Q: A tyrosine on one helix of the target lies against the first helix of a small designed binder. What are the two proteins?

The target, the bacterial addiction module toxin RelE: MYELRYSNQFKRQYKKLRCSGRKRIVNELSAVVSLLAKGAVLPDKYHNHKLTGDLKNCWECHIAPDWLLFYKIYGDIVVLELVAMGSHGNLFK

The starting minibinder, 63 residues long: MEEDDDDELMDEFLLLIIEKMIKEAKKNGDANLFFAAFALMFSSPNKEKVAKKVEKILERMEQ

A model of the two together, with the target as the first chain:
Amino acid sequence: MYELRYSNQFKRQYKKLRCSGRKRIVNELSAVVSLLAKGAVLPDKYHNHKLTGDLKNCWECHIAPDWLLFYKIYGDIVVLELVAMGSHGNLFK
Amino acid sequence: MEEDDDDELMDEFLLLIIEKMIKEAKKNGDANLFFAAFALMFSSPNKEKVAKKVEKILERMEQ
């Protein structure tokens, strides 16, 4: 049973993306999330990898060359939480 | 309250995901993917509104 959740940070960043008119990024984001929601292994082009440190079960992938998605998986794929997204410069500023 | 606006925006995003999954499931005959897409509707606090919009998506695909 899959449940999709969104952090407050992700919601703000998605709203900003939607207002920017970047339709290709929105489409790629939705494509990546649909793969994650069905439990698929992401294709190599998305450079998916697990983060280390204090953020348990947090993952990072590239939805586009300069755009990152941070997400968490709970209970082995029962819950997918979208944590953050944005361009590299905006995320690390 | 801005929470309602955020819920509508995120339901829009959720519907984009559900539509992609249903299109793929119909194309490939993947019943498990259909089930996963329907299960995602329960992620919304506005399940009834989302379900009605999913029904409209299915109706459009019958063409």

A: That tyrosine is the target's Y14, part of a site spanning helices and strands. All structures and binding effects here are computed predictions, not laboratory measurements. Each mutant is built on, and compared with, the best design so far, the incumbent. Mutations are always in the binder, and the residues they touch are the target's.

Q: Take M10I with L14V. M10 rests against Y6, F10, K11 and Y14, while L14 grazes L4 and Y6.

A: The pair is computed to be unfavorable. I10 keeps only Y6 and K11, and V14 just brushes Y6. Shorter, branched side chains probably lack the reach to cover this aromatic patch.

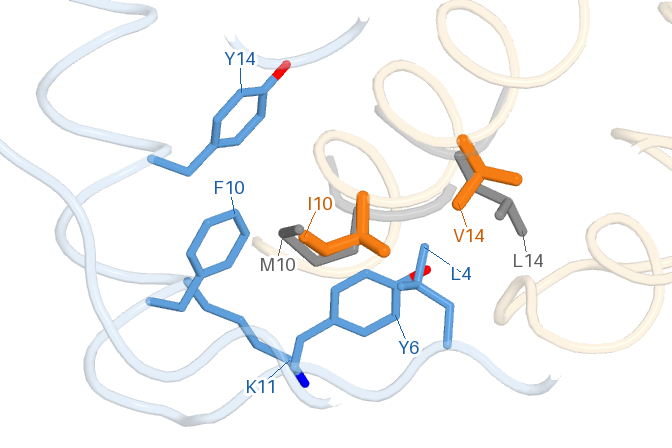
M10I and L14V near target Y6, F10 and Y14, with old side chains gray, new ones orange and target residues blue. Each close-up shows one of several predicted models, with close polar atoms joined by dashes; a bond that most other predictions lack is treated as absent in the text.

Q: What about L9Y and L16H? L9 lies along Y14, K15 and R18, and L16 skims Y14, V26 and S30.

A: This mutant is also computed to be unfavorable. Y9 adds C19, but H16 only grazes N27 and S30, and binder F13 loses S30. The bulkier or more polar rings may disturb the helix's seating.

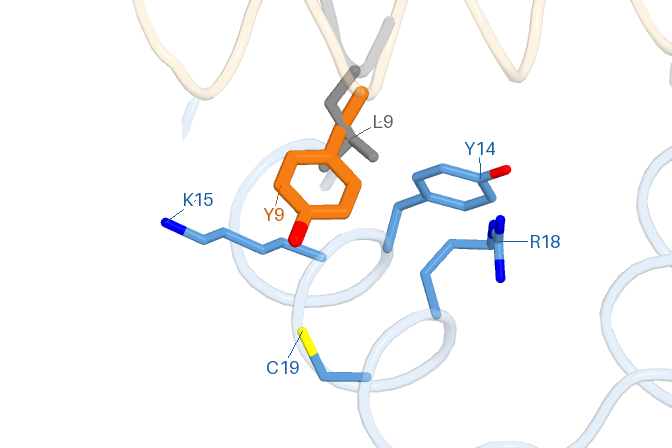
L9Y beside target Y14, K15, R18 and C19.

Q: And F13L with I17V? F13 sits among Y6, F10, Y14, L29, S30, V33 and L82, and I17 meets S30, V33 and S34.

A: Together they are computed to be favorable, and both enter the incumbent. L13 gives up Y6, V33 and L82, while V17 keeps its partners. Binder E12 gains a hydrogen bond to Y14, and binder L16 settles against S30. Smaller side chains may let the helix sit closer, though neither mutation is isolated.

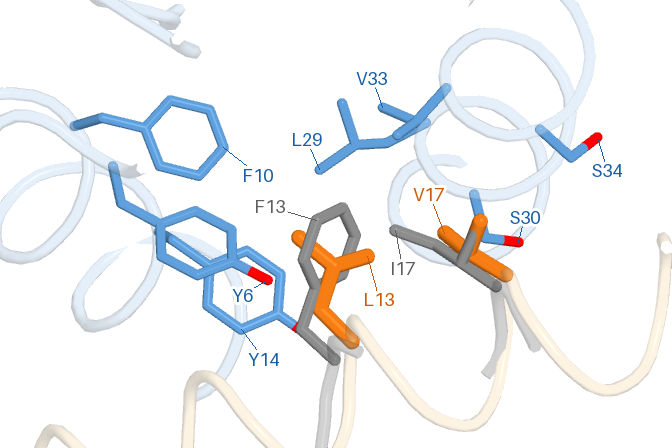
F13L and I17V among target Y14, L29, S30 and V33.

Q: How do D6E, K20N, M21L and A31E fare? D6 grazes K15, K20 hydrogen-bonds to N27 and lies on S30 and A31, M21 covers S34 and A37, and A31 of the binder has no stable partner.

A: The set is computed to be neutral, so the incumbent stays. E6 reaches K11, N20 hydrogen-bonds to S30 and S34, L21 meets S34 and K38, and E31 remains free. The new contacts seem to roughly replace the old.

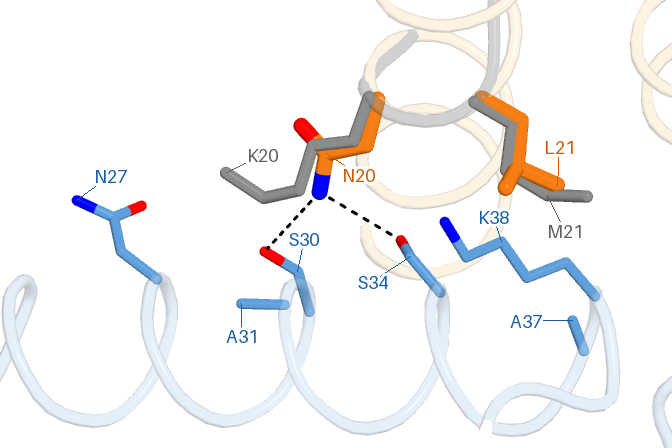
K20N and M21L near target N27, S30, S34 and K38.

Q: Consider L14I and L40Y. L14 is faintly in touch with L4 and Y6, and L40, on the second helix, rests on Y2 and E3.

A: The change is computed to be unfavorable. I14 meets L4, and Y40 spreads over the target's first residues and A37, hydrogen-bonding to the backbone of Y2 and A37. Yet binder S43 loses its hold on L4, including a backbone hydrogen bond. The large ring may displace that loop.

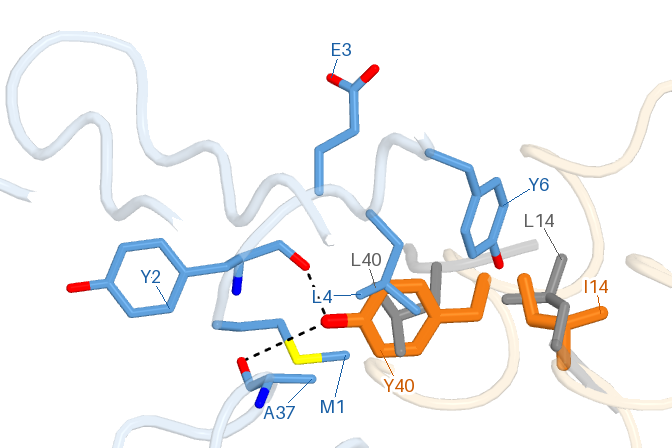
L40Y and L14I beside target Y2, L4 and A37.

Q: Suppose D6E, K20N and M21L come with K27R. D6 again starts near K15, K20 at N27, S30 and A31, and M21 on S34 and A37. K27 has no lasting contact.

A: Once more the effect is computed to be neutral. N20 and L21 behave as before, E6 forms a salt bridge with K11, and R27 finds no partner. These edge positions appear tolerant.

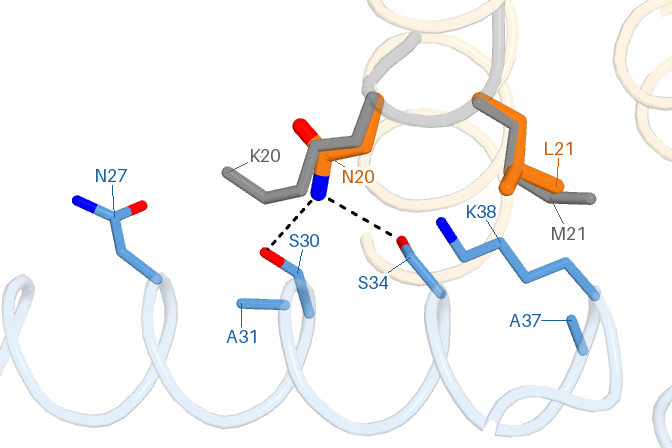
K20N and M21L with target S30, A31, S34 and A37.

Q: What of M10R and E24D? M10 fills the patch around Y6 and Y14, and E24 forms a salt bridge with K38.

A: This is computed to be strongly unfavorable, and the binder cannot be placed reliably. Arginine would bring positive charge among aromatic rings and beside K11, while aspartate may fall short of K38.

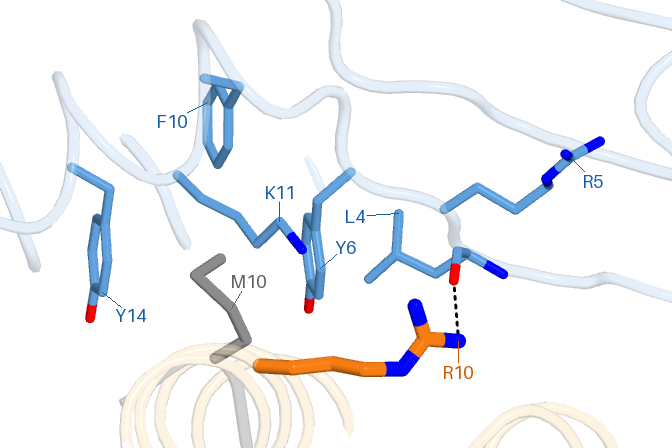
M10R near target Y6, F10, K11 and Y14.

Q: Now M10S, E12D, L16F and L40M. M10 occupies that same patch, E12 binds Y14 and R18, L16 touches S30, and L40 touches Y2 and E3.

A: The combination is computed to be strongly unfavorable, with no trustworthy binding arrangement. Serine would leave the patch uncovered and aspartate would shorten the reach to R18, but the cause cannot be singled out.

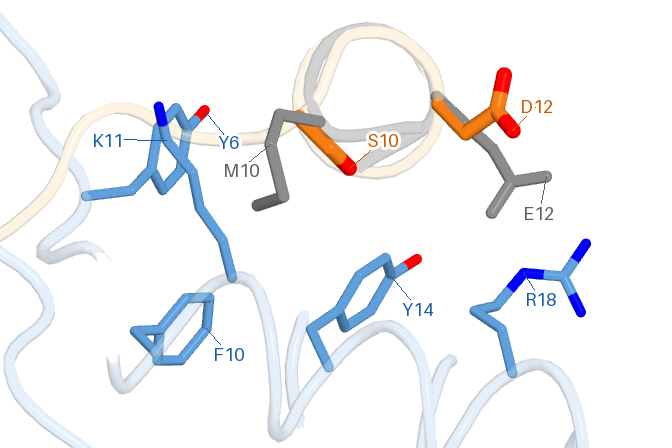
M10S and E12D, laid onto the earlier design's pose, near target Y6, Y14 and R18.

Q: How about D6Q, L9E, L13F and L40V? D6 skims K15, L9 lines Y14, K15 and R18, L13 meets F10, Y14, L29 and S30, and L40 sits on Y2 and E3.

A: They are computed to be unfavorable. F13 reaches Y6 and V33, but E9 loses R18, Q6 and V40 make only glancing contacts, and binder E12 loses its bond to Y14. Thinner nonpolar cover at positions 9 and 40 could be responsible.

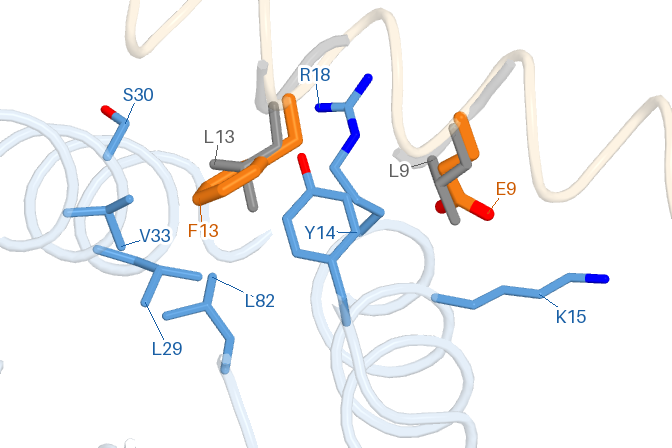
L13F and L9E among target Y14, R18, L29 and V33.

Q: And M10I, E12V, V17Q and K20M? M10 lies in the aromatic patch, E12 holds Y14 and R18, V17 meets S30, V33 and S34, and K20 bonds to N27.

A: The mutant is computed to be strongly unfavorable, and its placement is uncertain. It removes a salt bridge and hydrogen-bonding groups while putting a polar amide against V33, any of which might contribute.

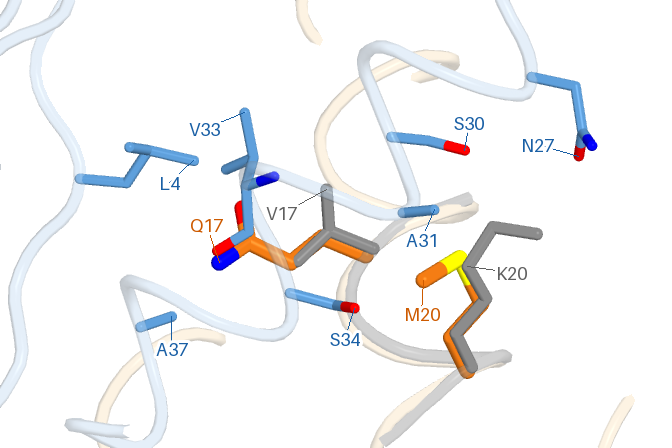
K20M and V17Q, laid onto the earlier design's pose, near target N27, S30 and V33.

Q: What happens with M10F and L40S, replacing M10 against Y6, F10, K11 and Y14, and L40 against Y2 and E3?

A: The result is computed to be unfavorable. Binder F10 keeps methionine's partners and adds a backbone hydrogen bond to Y6. However, S40 hardly reaches the target, and binder E12 loses its bond to Y14. Either the rigid ring or the lost leucine may be costly.

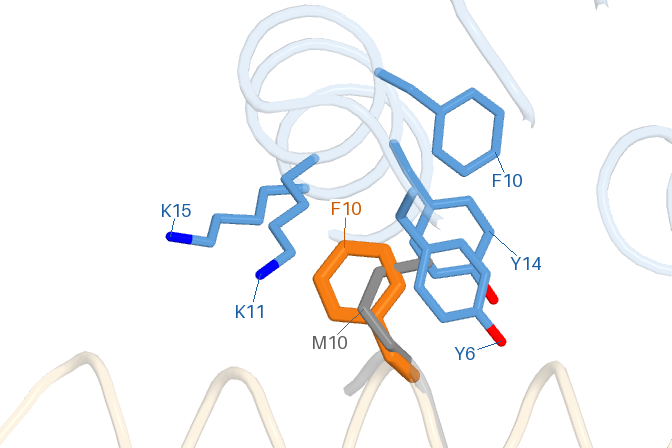
M10F beside target Y6, F10, K11 and Y14.

Q: Take V17H and A36F. V17 is tucked against S30, V33 and S34, and A36 against Y2.

A: This pair is computed to be strongly unfavorable, leaving no dependable model of the complex. Both put rings where small side chains fit, so crowding is plausible.

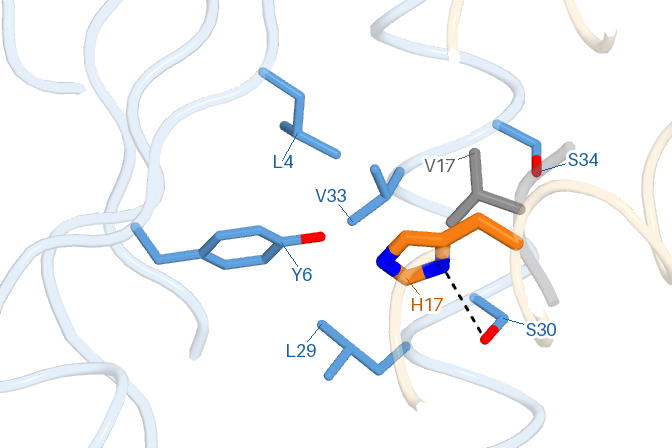
V17H near target L29, S30, V33 and S34.

Q: What about L16I and E24Q? L16 leans on S30, and E24 pairs with K38.

A: These mutations are computed to be unfavorable. I16 keeps S30, but Q24 only brushes K38, and binder E12 loses its bond to Y14. The missing negative charge is a likely contributor.

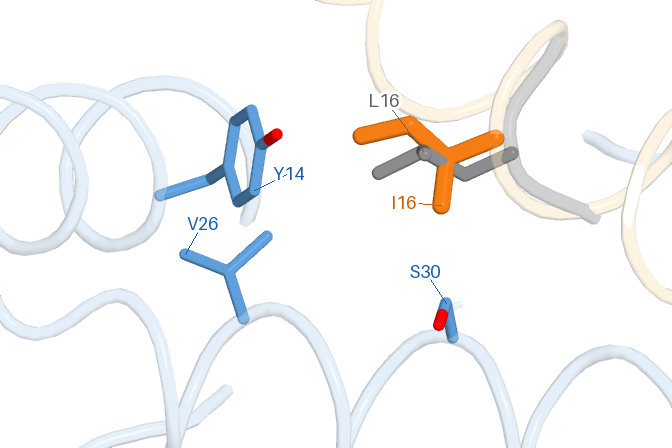
L16I beside target Y14, V26 and S30.

Q: And E12Q with L13V? E12 has its salt bridge to R18 and hydrogen bond to Y14, and L13 contacts F10, Y14, L29 and S30.

A: That is computed to be strongly unfavorable. Q12 retains just a hydrogen bond to R18, and V13 touches only Y14. Valine seems too short for the pocket, and the charge pairing is gone too.

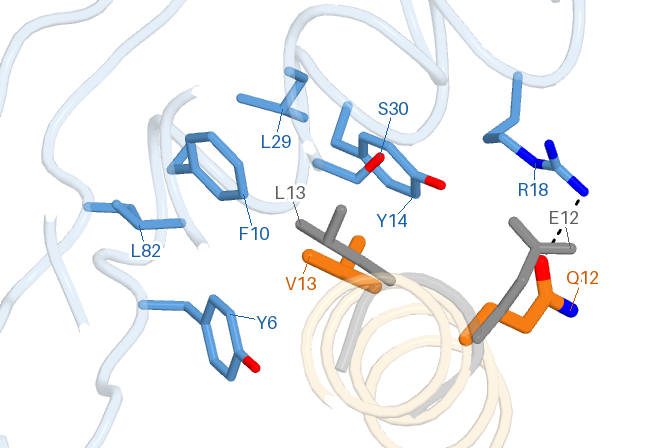
L13V and E12Q near target F10, Y14, R18 and L29.

Q: Consider D5E, D6E, L13F and A36I. D5 has no regular partner, D6 grazes K15, L13 sits in the pocket by Y14 and L29, and A36 touches Y2.

A: The group is computed to be favorable and becomes the incumbent. F13 reaches Y6, V33 and L82, E6 forms a salt bridge with K11, I36 and binder M21 meet K38, and E5 stays free. Fuller packing may outweigh the loss of E12's bond to Y14. Since L13F and D6E also appear in mutants that do not improve, their context probably matters.

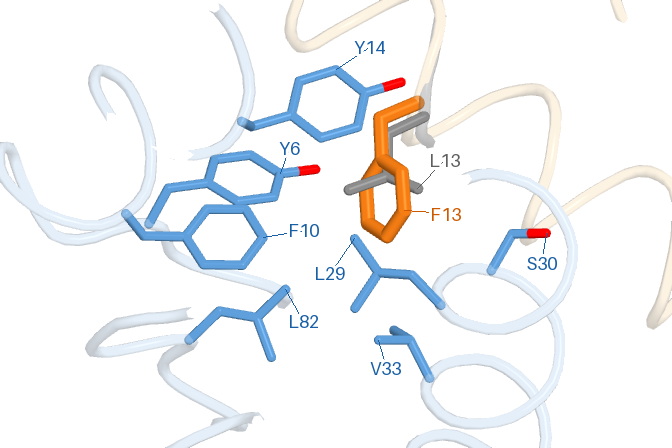
L13F among target Y6, Y14, L29, V33 and L82.

Q: What of M1S and F42G? Neither old residue touches the target consistently.

A: The pair is computed to be favorable, and both are kept. Neither new residue makes a stable contact, so the interface does not explain the gain.

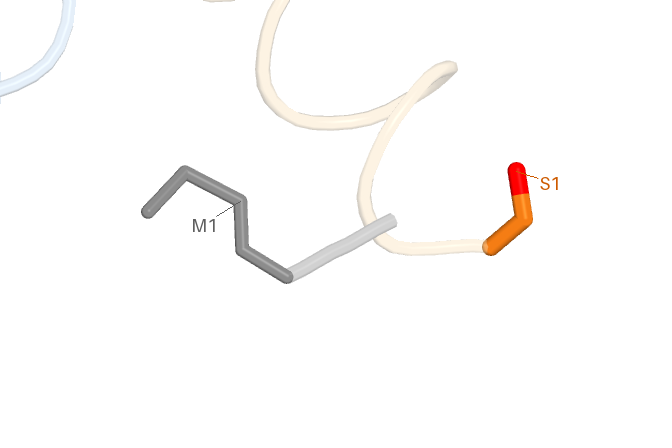
M1S, with the old binder laid onto the new pose and no target residue close enough to draw.

Q: Which design comes out best overall?

A: That last mutant, which is computed to be far more favorable than the start and has a confidently predicted interface. It carries M1S, D5E, D6E, I17V, A36I and F42G, with F13 restored.

Its sequence: SEEDEEDELMDEFLLLVIEKMIKEAKKNGDANLFFIAFALMGSSPNKEKVAKKVEKILERMEQ

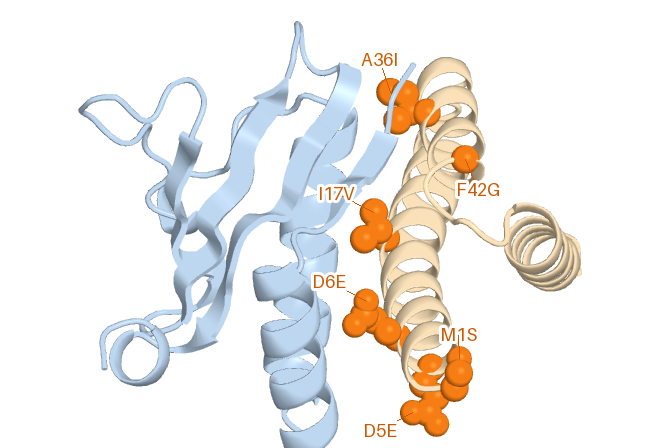
The final complex, with the target pale blue, the binder pale orange and side chains that differ from the start as orange spheres.

Q: So what does this target want from a binder?

A: The predictions favor a helix with a nonpolar center: leucine at 9, flexible methionine at 10 over the target's Y6, F10 and Y14, phenylalanine or leucine at 13, and compact valine at 17 against V33. Around it, they favor glutamates at 12 and 24 facing the target's R18 and K38, with another at 6 able to reach K11. Positions 20 and 21 allow some variation. Farther along, the best design has I36 against K38, leucine at 40, and S43 bonded to the target's L4 backbone.

Because the mutations come in groups, individual blame is uncertain. Still, the predictions argue against polar or short branched residues at 10, valine at 13, larger polar residues at 17, shortening or neutralizing the glutamates at 12 and 24, and bulk at 40 that could dislodge S43.